# Notebook: a minibinder on the two-helix face of a GIY-YIG domain

The surface covered here belongs to a bacterial GIY-YIG domain-containing protein. It is formed by two stretches of helix and the loops beside them, and it mixes greasy patches with charged ones. The binder is a 93-residue minibinder that lays strands and loops across it. Nothing here was measured in a lab: the structures are computed, and each effect is called from a structure prediction model's own score for the interface.

Target sequence: MKKGGHVYIMANRYRGTIYIGVTSSLPHRVLQHRTGAGSDFCAQYGCDQLVLAERFNSIDEAIQREKQLKKWNRDWKIRLIEEQNPDWEDRFADLVML

Starting binder sequence: MKELLKFLKEKYKKYNVKGVLRDENLIIVLVEVGKLPEKEFEELGEKIAKDVMKFLGLDEVRVKPFRQKYKGKPMMLLALSEGDMYPFPIIKN

Co-folded model of the target and the binder:
Amino acid sequence: MKKGGHVYIMANRYRGTIYIGVTSSLPHRVLQHRTGAGSDFCAQYGCDQLVLAERFNSIDEAIQREKQLKKWNRDWKIRLIEEQNPDWEDRFADLVML
Amino acid sequence: MKELLKFLKEKYKKYNVKGVLRDENLIIVLVEVGKLPEKEFEELGEKIAKDVMKFLGLDEVRVKPFRQKYKGKPMMLLALSEGDMYPFPIIKN
């Protein structure tokens, strides 16, 4: 019933290097990135900050969204992030606050 | 988790416990802390983790406190994991 997915963007700094991923367990996945175990790319560039997350009712919808976003140019991705997070703050804390 | 959050807020009034999250075998506690030296930061994390373990009836977890800045405030993001999914130190109850 509550099984869904997220498309998320990690970053290393304001308008820095970004990583786009998809997951069915966002808290676990972001924590993996913070420990350096999320991907070789994120570990190499220090992308340990969650700057955007979009929730979908199914993992399949999240996968389709991820594919769309990966085709976007960088300016479009930056605009998407800044619509909700103009300062590129690490939004991991928001996942914990109820 | 609401009762756990209420308990932690009452016991740790010196700090500001902002929330708790449970996702499968992962428990995360978010606490607004002051500027703490690394030793005190780690000791606080361990103390909170032991309280969480006792409250939830957990015998053994892997624990790591992370520093996080959020909206300009220094936070502790305390991760407790059952099992060996993460290479954090083990704490036994």

On the target, one helical stretch offers Pro27, His28, Leu31, Gln32, Arg34 and Thr35. The other offers Phe92, Ala93, Asp94, Leu95, Val96 and Met97, with the acidic loop residues Asp87, Glu89 and Asp90 just before it. In the starting model, the binder's strands 1 and 2 lie over Pro27, His28 and the Phe92 to Met97 stretch. Strand 3 runs near Asp90 and Asp94, and the loop near the binder's C-terminus reaches His28, Leu31 and Thr35. The starting design is the first reference.

## Trial 1: L21A/A79Q

The L21A/A79Q double mutation is predicted to strongly destabilize the complex, so the reference stands. In the reference, Leu21 on strand 1 sits against the target's Pro27 and Val96, while Ala79 on strand 4 touches Leu31. The new model is too uncertain for its contacts to be read. A plausible reason is that Ala21 is too small to fill Leu21's place and Gln79 brings a polar group to greasy Leu31, but the two effects cannot be separated.

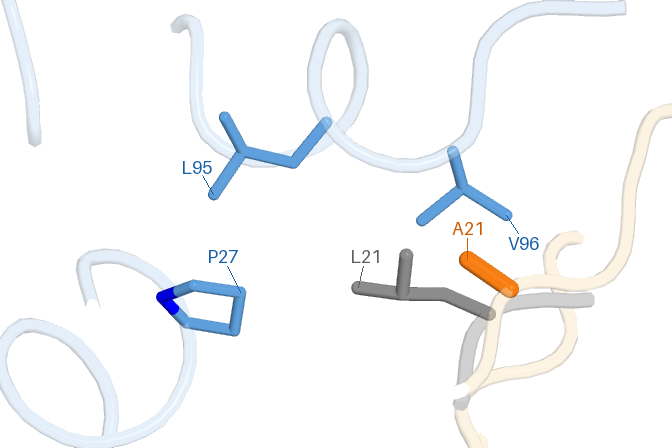
Close-up of L21A on the binder near the target's Pro27, Leu95 and Val96, with the old side chain gray, the new one orange and the target's residues blue. The close-ups each come from a single predicted structure, whose polar contacts are dashed; a bond that most other predictions lack is treated as absent in the text.

## Trial 2: M85D

M85D, a single mutation in a binder loop, is predicted to be neutral, and it is not carried forward. Met85 only grazes the target's His28, and Asp85 does the same. Elsewhere, the binder's Glu24 gains a salt bridge with the target's Lys3, with no visible benefit to the score. The likely reason for the flat result is that this side chain has little contact to lose.

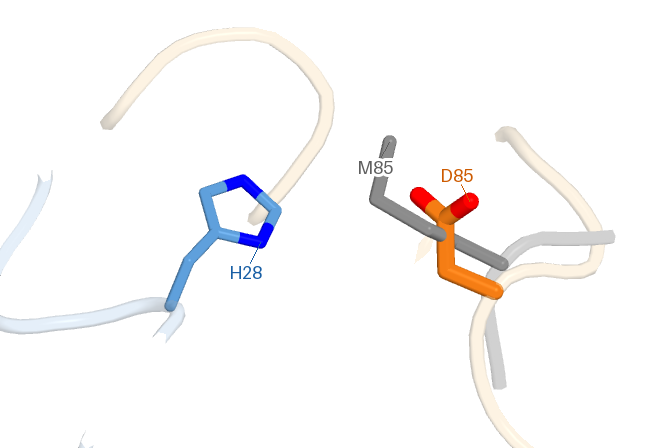
Close-up of M85D on the binder beside the target's His28.

## Trial 3: K18Y/L30I

By the score, K18Y/L30I is inferior to the reference, which stays in place. On strand 1, Tyr18 keeps the contact Lys18 had with the target's Met97. On strand 2, Leu30 lies against Ala93, Val96 and Met97, whereas Ile30 keeps only Val96. The binder's Asn25 also loses its hydrogen bond to His28. The lost greasy contact at position 30 probably contributes, though K18Y is not excluded.

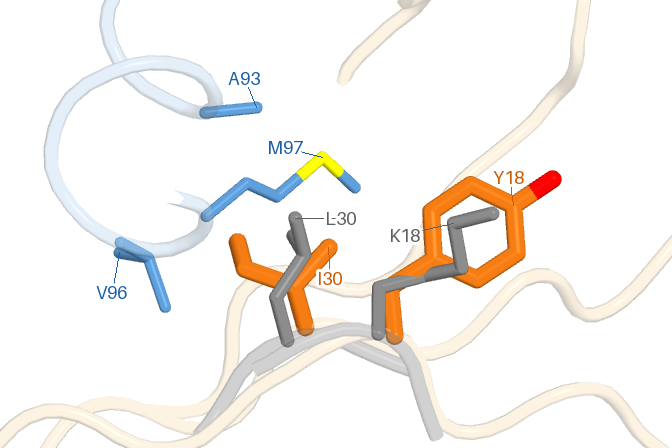
Close-up of L30I and K18Y on the binder near the target's Ala93, Val96 and Met97.

## Trial 4: Q68M/K71Y

Predicted affinity rises with Q68M/K71Y, and both mutations enter the reference. Met68 on strand 3 stays against the target's Asp90, as Gln68 did. In the neighboring loop, residue 71 keeps its backbone hydrogen bond to Glu89, and the Tyr71 side chain now also rests on that residue. This added contact may help, but the pair was tested together, so neither mutation can claim the gain.

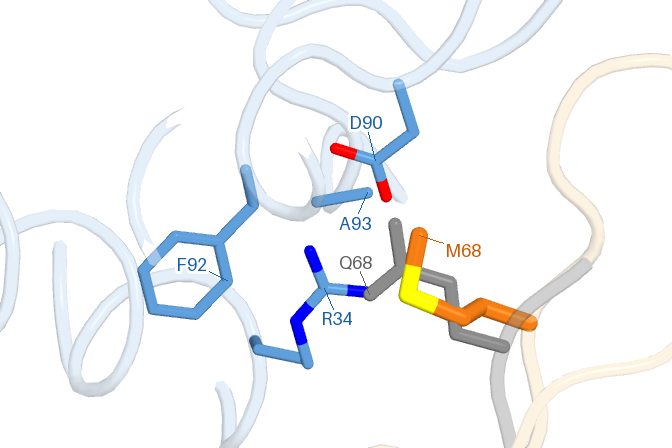
Close-up of Q68M on the binder near the target's Arg34, Asp90, Phe92 and Ala93.

## Trial 5: M68R/K69I

M68R/K69I is expected to hurt badly, and the reference does not change. Arg68 forms salt bridges with the target's Asp48 and Asp90, yet it also sits close to Arg34, which carries the same charge. Lys69 had only grazed Glu89 and Asp90, and Ile69 has no steady contact. Nearby, the binder's Tyr70 swaps its hydrogen bond to Asp94 for others to Arg34 and Asp90, and Phe66 leaves Arg34. Repulsion between the two arginines is one likely cost that the new salt bridges do not repay.

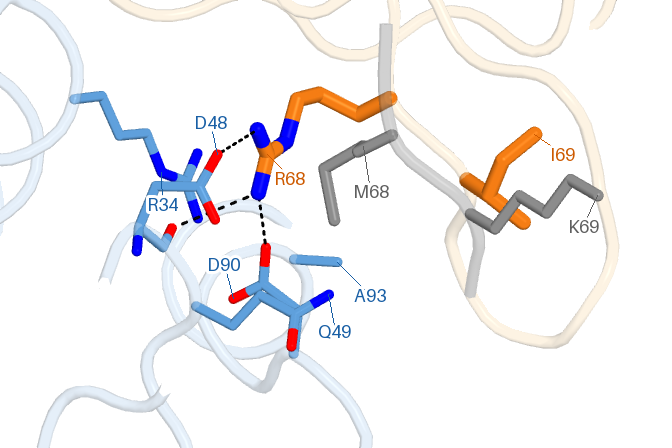
Close-up of M68R and K69I on the binder near the target's Arg34, Asp48, Gln49, Asp90 and Ala93.

## Trial 6: K35N/M68Q

K35N/M68Q is predicted to destabilize the complex, so Met68 and Lys35 remain. Position 35 lies in a loop with no steady target contact before or after. Gln68 still touches Asp90 and adds a hydrogen bond to that residue's backbone. The contacts therefore do not explain the loss. One inference is that the polar Gln side chain pays more to leave water than its new bond returns.

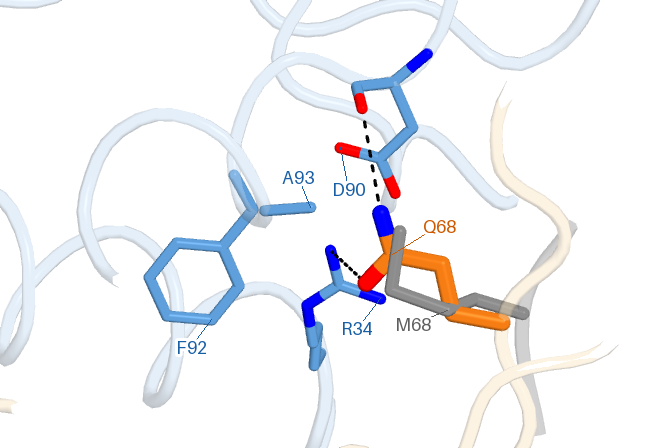
Close-up of M68Q on the binder near the target's Arg34, Asp90, Phe92 and Ala93.

## Trial 7: D23S/P74K

D23S/P74K is superior by the score, and both mutations join the reference. On strand 1, Asp23 has a hydrogen bond to the target's Ser25 and touches Pro27 and His28. Ser23 gives up the bond to Ser25 and the packing on His28, but keeps Pro27 and the backbone hydrogen bond to His28. Residue 74, on strand 4, has no steady target contact either way. The contact list does not account for the gain; removing a buried or partly buried negative charge may be part of it.

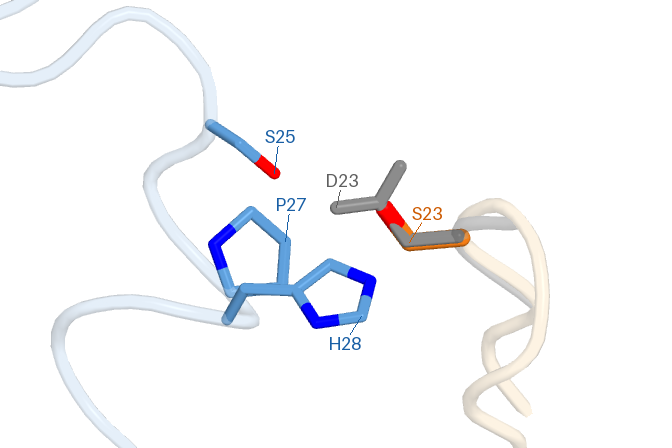
Close-up of D23S on the binder near the target's Ser25, Pro27 and His28.

## Trial 8: Y71N/Y86D

Predicted affinity falls with Y71N/Y86D, and neither mutation is kept. Asn71 holds the backbone hydrogen bond to Glu89 but loses the side-chain contact there. In the loop near the C-terminus, Tyr86 hydrogen-bonds to His28 and lies on Leu31 and Gln32; Asp86 merely brushes Thr35. The binder's Phe66, Met85 and Pro87 pick up contacts with Leu31 or Thr35, while Phe88 loses Leu31 and Ser23 loses its bond to His28. A small charged side chain is a poor substitute for an aromatic one beside Leu31, though Y71N may share the cost.

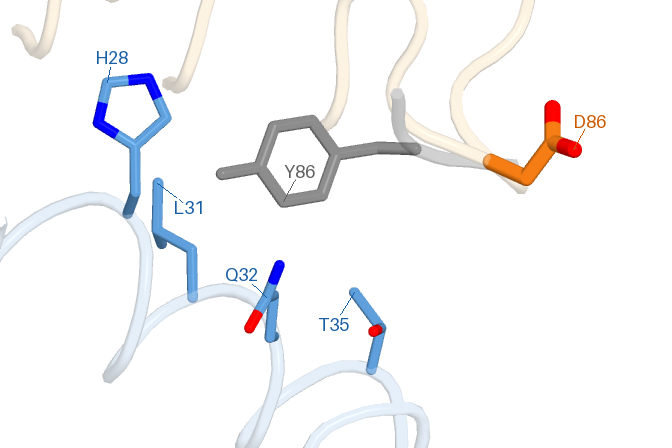
Close-up of Y86D on the binder near the target's His28, Leu31, Gln32 and Thr35.

## Trial 9: F66Q/M68E

F66Q/M68E is predicted to be strongly deleterious, and the reference holds. On strand 3, Phe66 covers the target's Leu31 and Arg34, while Gln66 has no steady contact. Glu68 gains a salt bridge with Arg34 but lies near Asp90, another negative charge. Tyr70 also loses its contacts with Asp94 and Met97. Lost aromatic packing and like-charge repulsion are both reasonable causes, and this trial cannot weigh them.

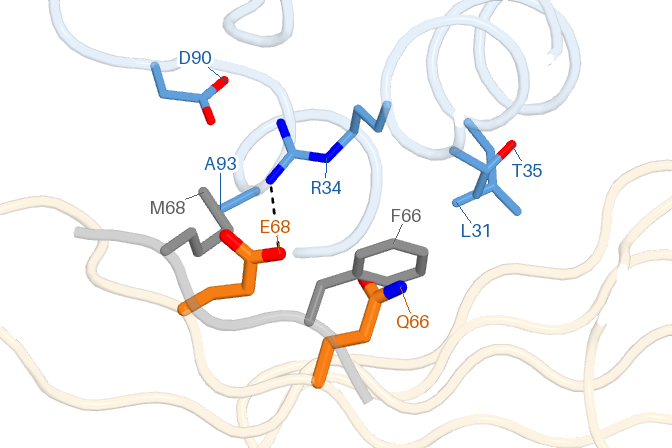
Close-up of M68E and F66Q on the binder near the target's Leu31, Arg34, Thr35, Asp90 and Ala93.

## Trial 10: G19A/S23A

G19A/S23A scores below the reference and is dropped. Ala19 on strand 1 makes fuller contact with the target's Val96 and Met97 than Gly19 did. Ala23 keeps both the contact with Pro27 and the backbone hydrogen bond to His28. The binder's Leu30, however, loses Val96. Perhaps the extra methyl group at position 19 crowds this greasy patch, but the contacts leave the share of S23A unexplained.

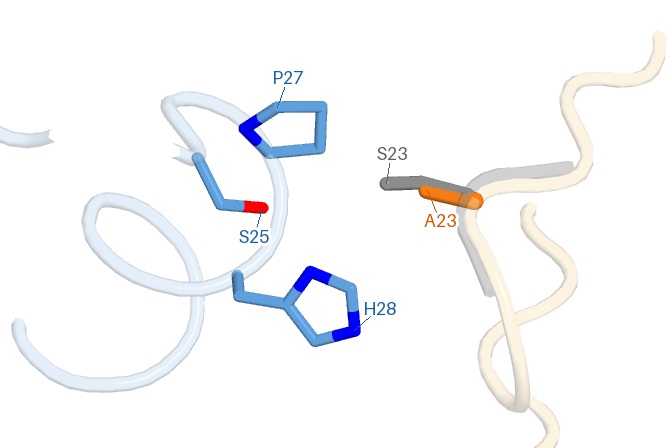
Close-up of S23A on the binder near the target's Ser25, Pro27 and His28.

## Trial 11: L21F/E24S

With L21F/E24S, the complex is predicted to be much less stable, and the reference is unchanged. Phe21 still rests on the target's Pro27 and Val96, and residue 24 only skims His28 whether it is Glu or Ser. The visible loss is Ser23's contact with Pro27. The larger Phe ring may fit poorly where Leu sat, although E24S could also contribute.

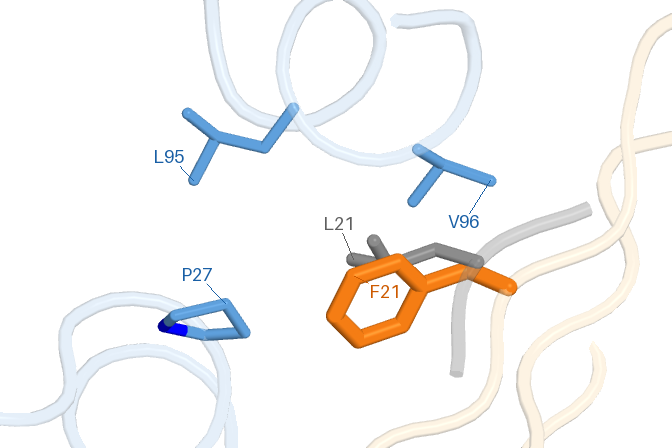
Close-up of L21F on the binder near the target's Pro27, Leu95 and Val96.

## Trial 12: L80M

L80M, alone on strand 4, makes almost no difference to the predicted affinity, and Leu80 is retained. Neither side chain has a steady contact with the target. Exchanging one greasy residue for another of similar size, away from the interface, would be expected to matter little.

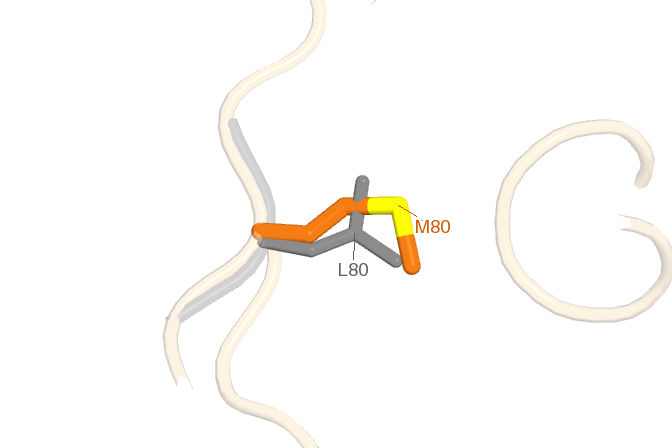
Close-up of L80M on the binder, where no target residue is close enough to be drawn.

## Trial 13: M68I/Y71K

M68I/Y71K is far inferior by the score, so Met68 and Tyr71 stay. Met68 lies against the target's Asp90 and Ala93, while Ile68 only grazes them and Arg34. Lys71 retains the backbone hydrogen bond to Glu89 but loses the side-chain contact that Tyr71 makes. The weaker contact at both positions is the likeliest reason, and the opposite charges of Lys71 and Glu89 do not rescue the pair.

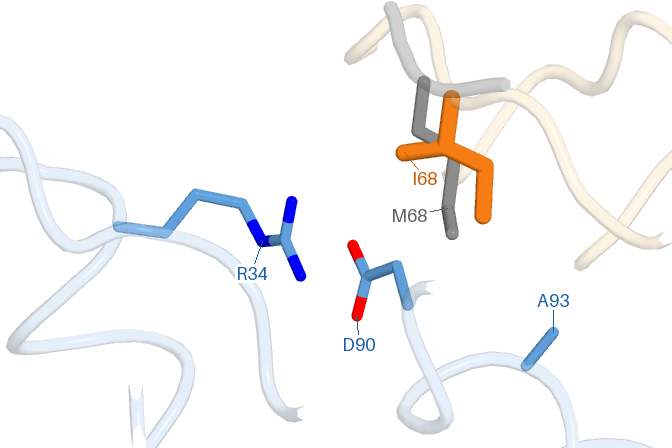
Close-up of M68I on the binder near the target's Arg34, Asp90 and Ala93.

## Trial 14: Y70K/Y86M

Y70K/Y86M is expected to hurt severely, and the reference survives. On strand 3, Tyr70 spans the target's Asp90, Ala93, Asp94 and Met97 and hydrogen-bonds to Asp94. Lys70 has a salt bridge with Asp94 but keeps only Ala93 by packing, and it sits near the like-charged Arg91. Met86 still covers His28, Leu31 and Gln32 without Tyr86's hydrogen bonds. Losing the broad aromatic contact at position 70 is a probable cause, but Y86M is not cleared.

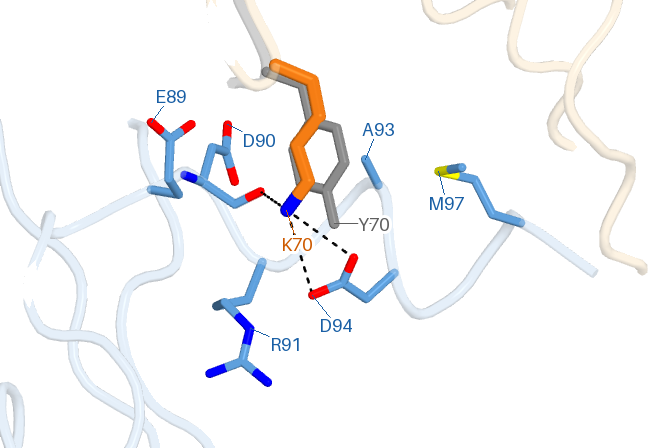
Close-up of Y70K on the binder near the target's Glu89, Asp90, Arg91, Ala93, Asp94 and Met97.

## Trial 15: M68N/M85K

The complex is predicted to be destabilized by M68N/M85K, which goes no further. Asn68 exchanges Met68's contact with the target's Asp90 and Ala93 for a hydrogen bond to Arg34. Residue 85 grazes His28 and Gln32 as either Met or Lys. The shorter, polar Asn probably covers less of the surface than Met, though a cost from M85K remains possible.

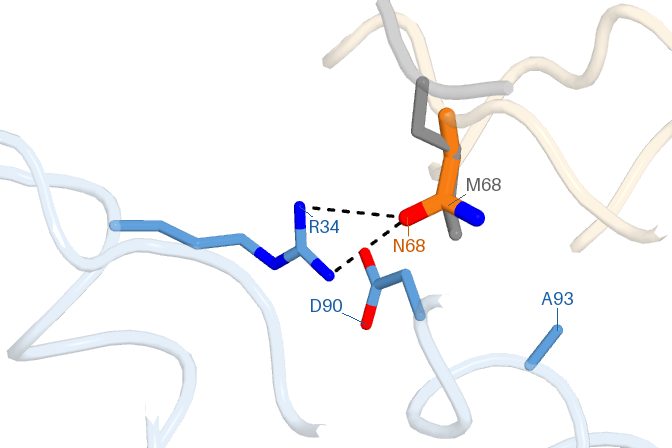
Close-up of M68N on the binder near the target's Arg34, Asp90 and Ala93.

## Trial 16: E24Y/L77M

E24Y/L77M is predicted to be neutral, and the reference keeps Glu24 and Leu77. Tyr24 touches the target's His28 as lightly as Glu24 did. On strand 4, Met77 holds Leu77's contact with Phe92 and adds Arg34, while Asn25 gains a hydrogen bond to His28. These additions do not move the score. At position 77, one flexible greasy side chain seems able to replace another.

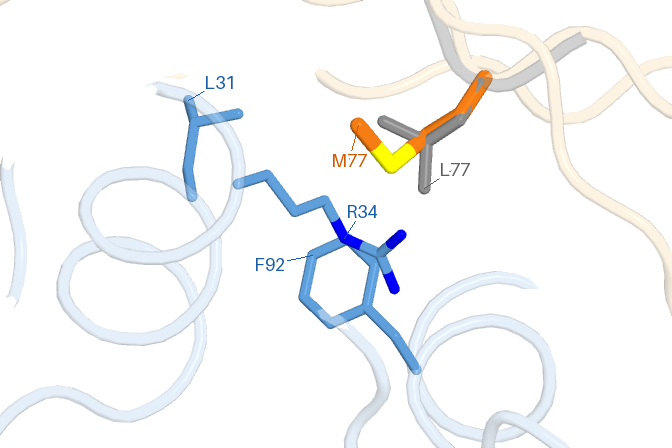
Close-up of L77M on the binder near the target's Leu31, Arg34 and Phe92.

## Trial 17: F66V/A79T

F66V/A79T lowers the predicted affinity and is set aside. Val66 has no steady contact where Phe66 covered the target's Leu31 and Arg34, and Thr79 only skims Leu31, on which Ala79 rests. Glu24 and Asn25 gain hydrogen bonds to His28, but Ser23 loses its own. Val is probably too small to reach what Phe covers, with A79T as a possible second cost.

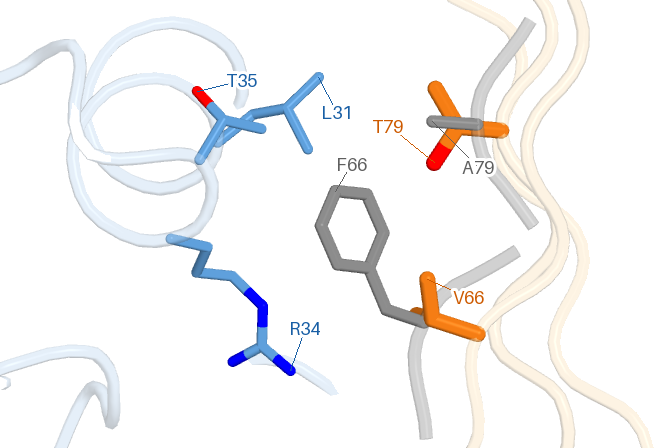
Close-up of F66V and A79T on the binder near the target's Leu31, Arg34 and Thr35.

## Trial 18: Y86F

Y86F, a single mutation, is predicted to stabilize the complex, and Phe86 enters the reference. Tyr86's hydrogen bonds to His28 disappear, yet the Phe86 ring stays on His28, Leu31 and Gln32. Phe66 also gains Thr35, while Ser23 loses its backbone bond to His28. Since Y86F acts alone, the gain belongs to it. The likely reason is that a greasy ring suits this spot and spares the cost of burying a hydroxyl group.

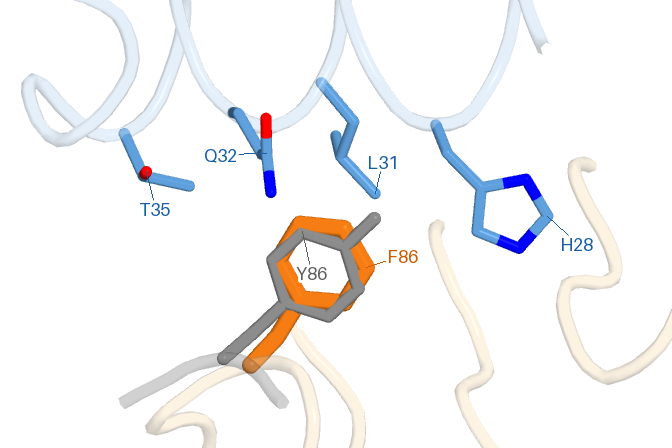
Close-up of Y86F on the binder near the target's His28, Leu31, Gln32 and Thr35.

## Trial 19: M68I/Y71K with Phe86 in place

M68I/Y71K, now tested beside Phe86, is again predicted to be strongly deleterious, and the reference stands. Ile68 only brushes the target's Arg34, Asp90 and Ala93, and Lys71 again lacks Tyr71's side-chain contact with Glu89. Phe66 loses Thr35 and Tyr70 loses Asp90. Poorer coverage around the acidic loop is the probable reason, still shared between the two mutations.

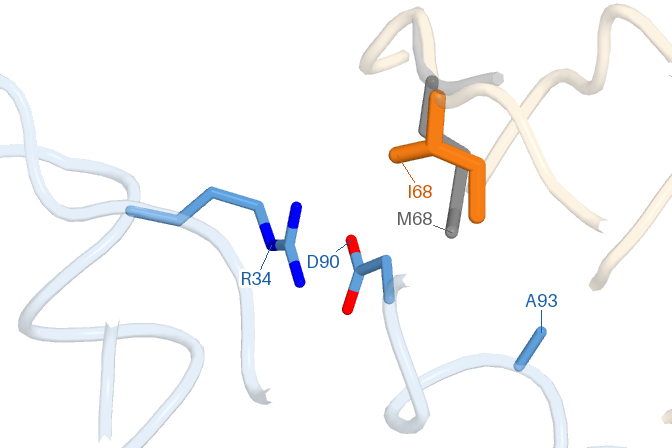
Close-up of M68I on the binder near the target's Arg34, Asp90 and Ala93.

## The final design

The best design overall is the reference from trial 18. It carries Q68M/K71Y, D23S/P74K and Y86F, and it scores far better than the starting design. Whether it binds in reality is unknown.

Final binder sequence: MKELLKFLKEKYKKYNVKGVLRSENLIIVLVEVGKLPEKEFEELGEKIAKDVMKFLGLDEVRVKPFRMKYYGKKMMLLALSEGDMFPFPIIKN

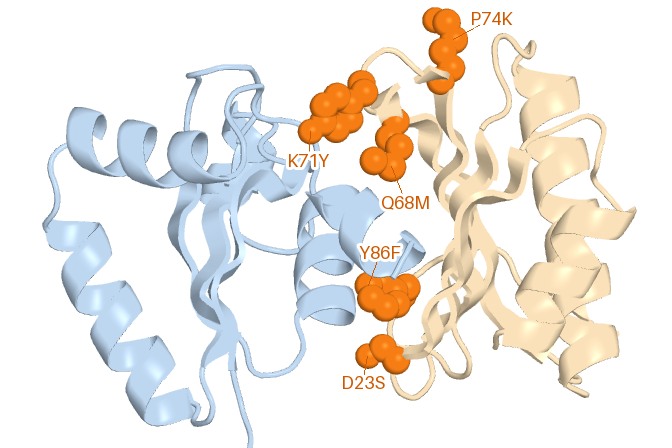
The whole final complex, with the target pale blue, the binder pale orange and the side chains that differ from the start shown as orange spheres.

## What this target wants from a binder

The predictions favor a greasy core with aromatic residues around it. Against the target's Pro27 and Val96, they favor Leu at binder position 21: both smaller Ala and larger Phe did much worse, each with a partner mutation. Leu30 suits Ala93, Val96 and Met97, and Leu77 covers Phe92, where Met seems tolerated.

Around Leu31, the predictions favor Phe at positions 66 and 86. The evidence is firmest at 86, where Phe beat Tyr as a single mutation even though hydrogen bonds to His28 were lost. At 66, Gln and Val both lost the contact in paired trials. Small Ala79 also appears to suit Leu31 better than Gln or Thr, with the same caution.

Near Asp90 and Glu89, the favored set is Met68, Tyr70 and Tyr71. None of Gln, Arg, Glu, Asn or Ile improved on Met68, though each was tested with a partner. Tyr71 adds side-chain contact that Asn and Lys lack, and Tyr70 combines broad packing with a hydrogen bond to Asp94.

What the predictions disfavor is a charge placed between Arg34 and Asp90: either sign finds a partner there but also a like charge. More generally, a new hydrogen bond or salt bridge did not make up for lost greasy or aromatic contact. Ser23 looks preferable to Asp, but that rests on a paired trial. Positions 80 and 85 sit at or beyond the edge of the interface, and single mutations there changed little, so they offer little to gain.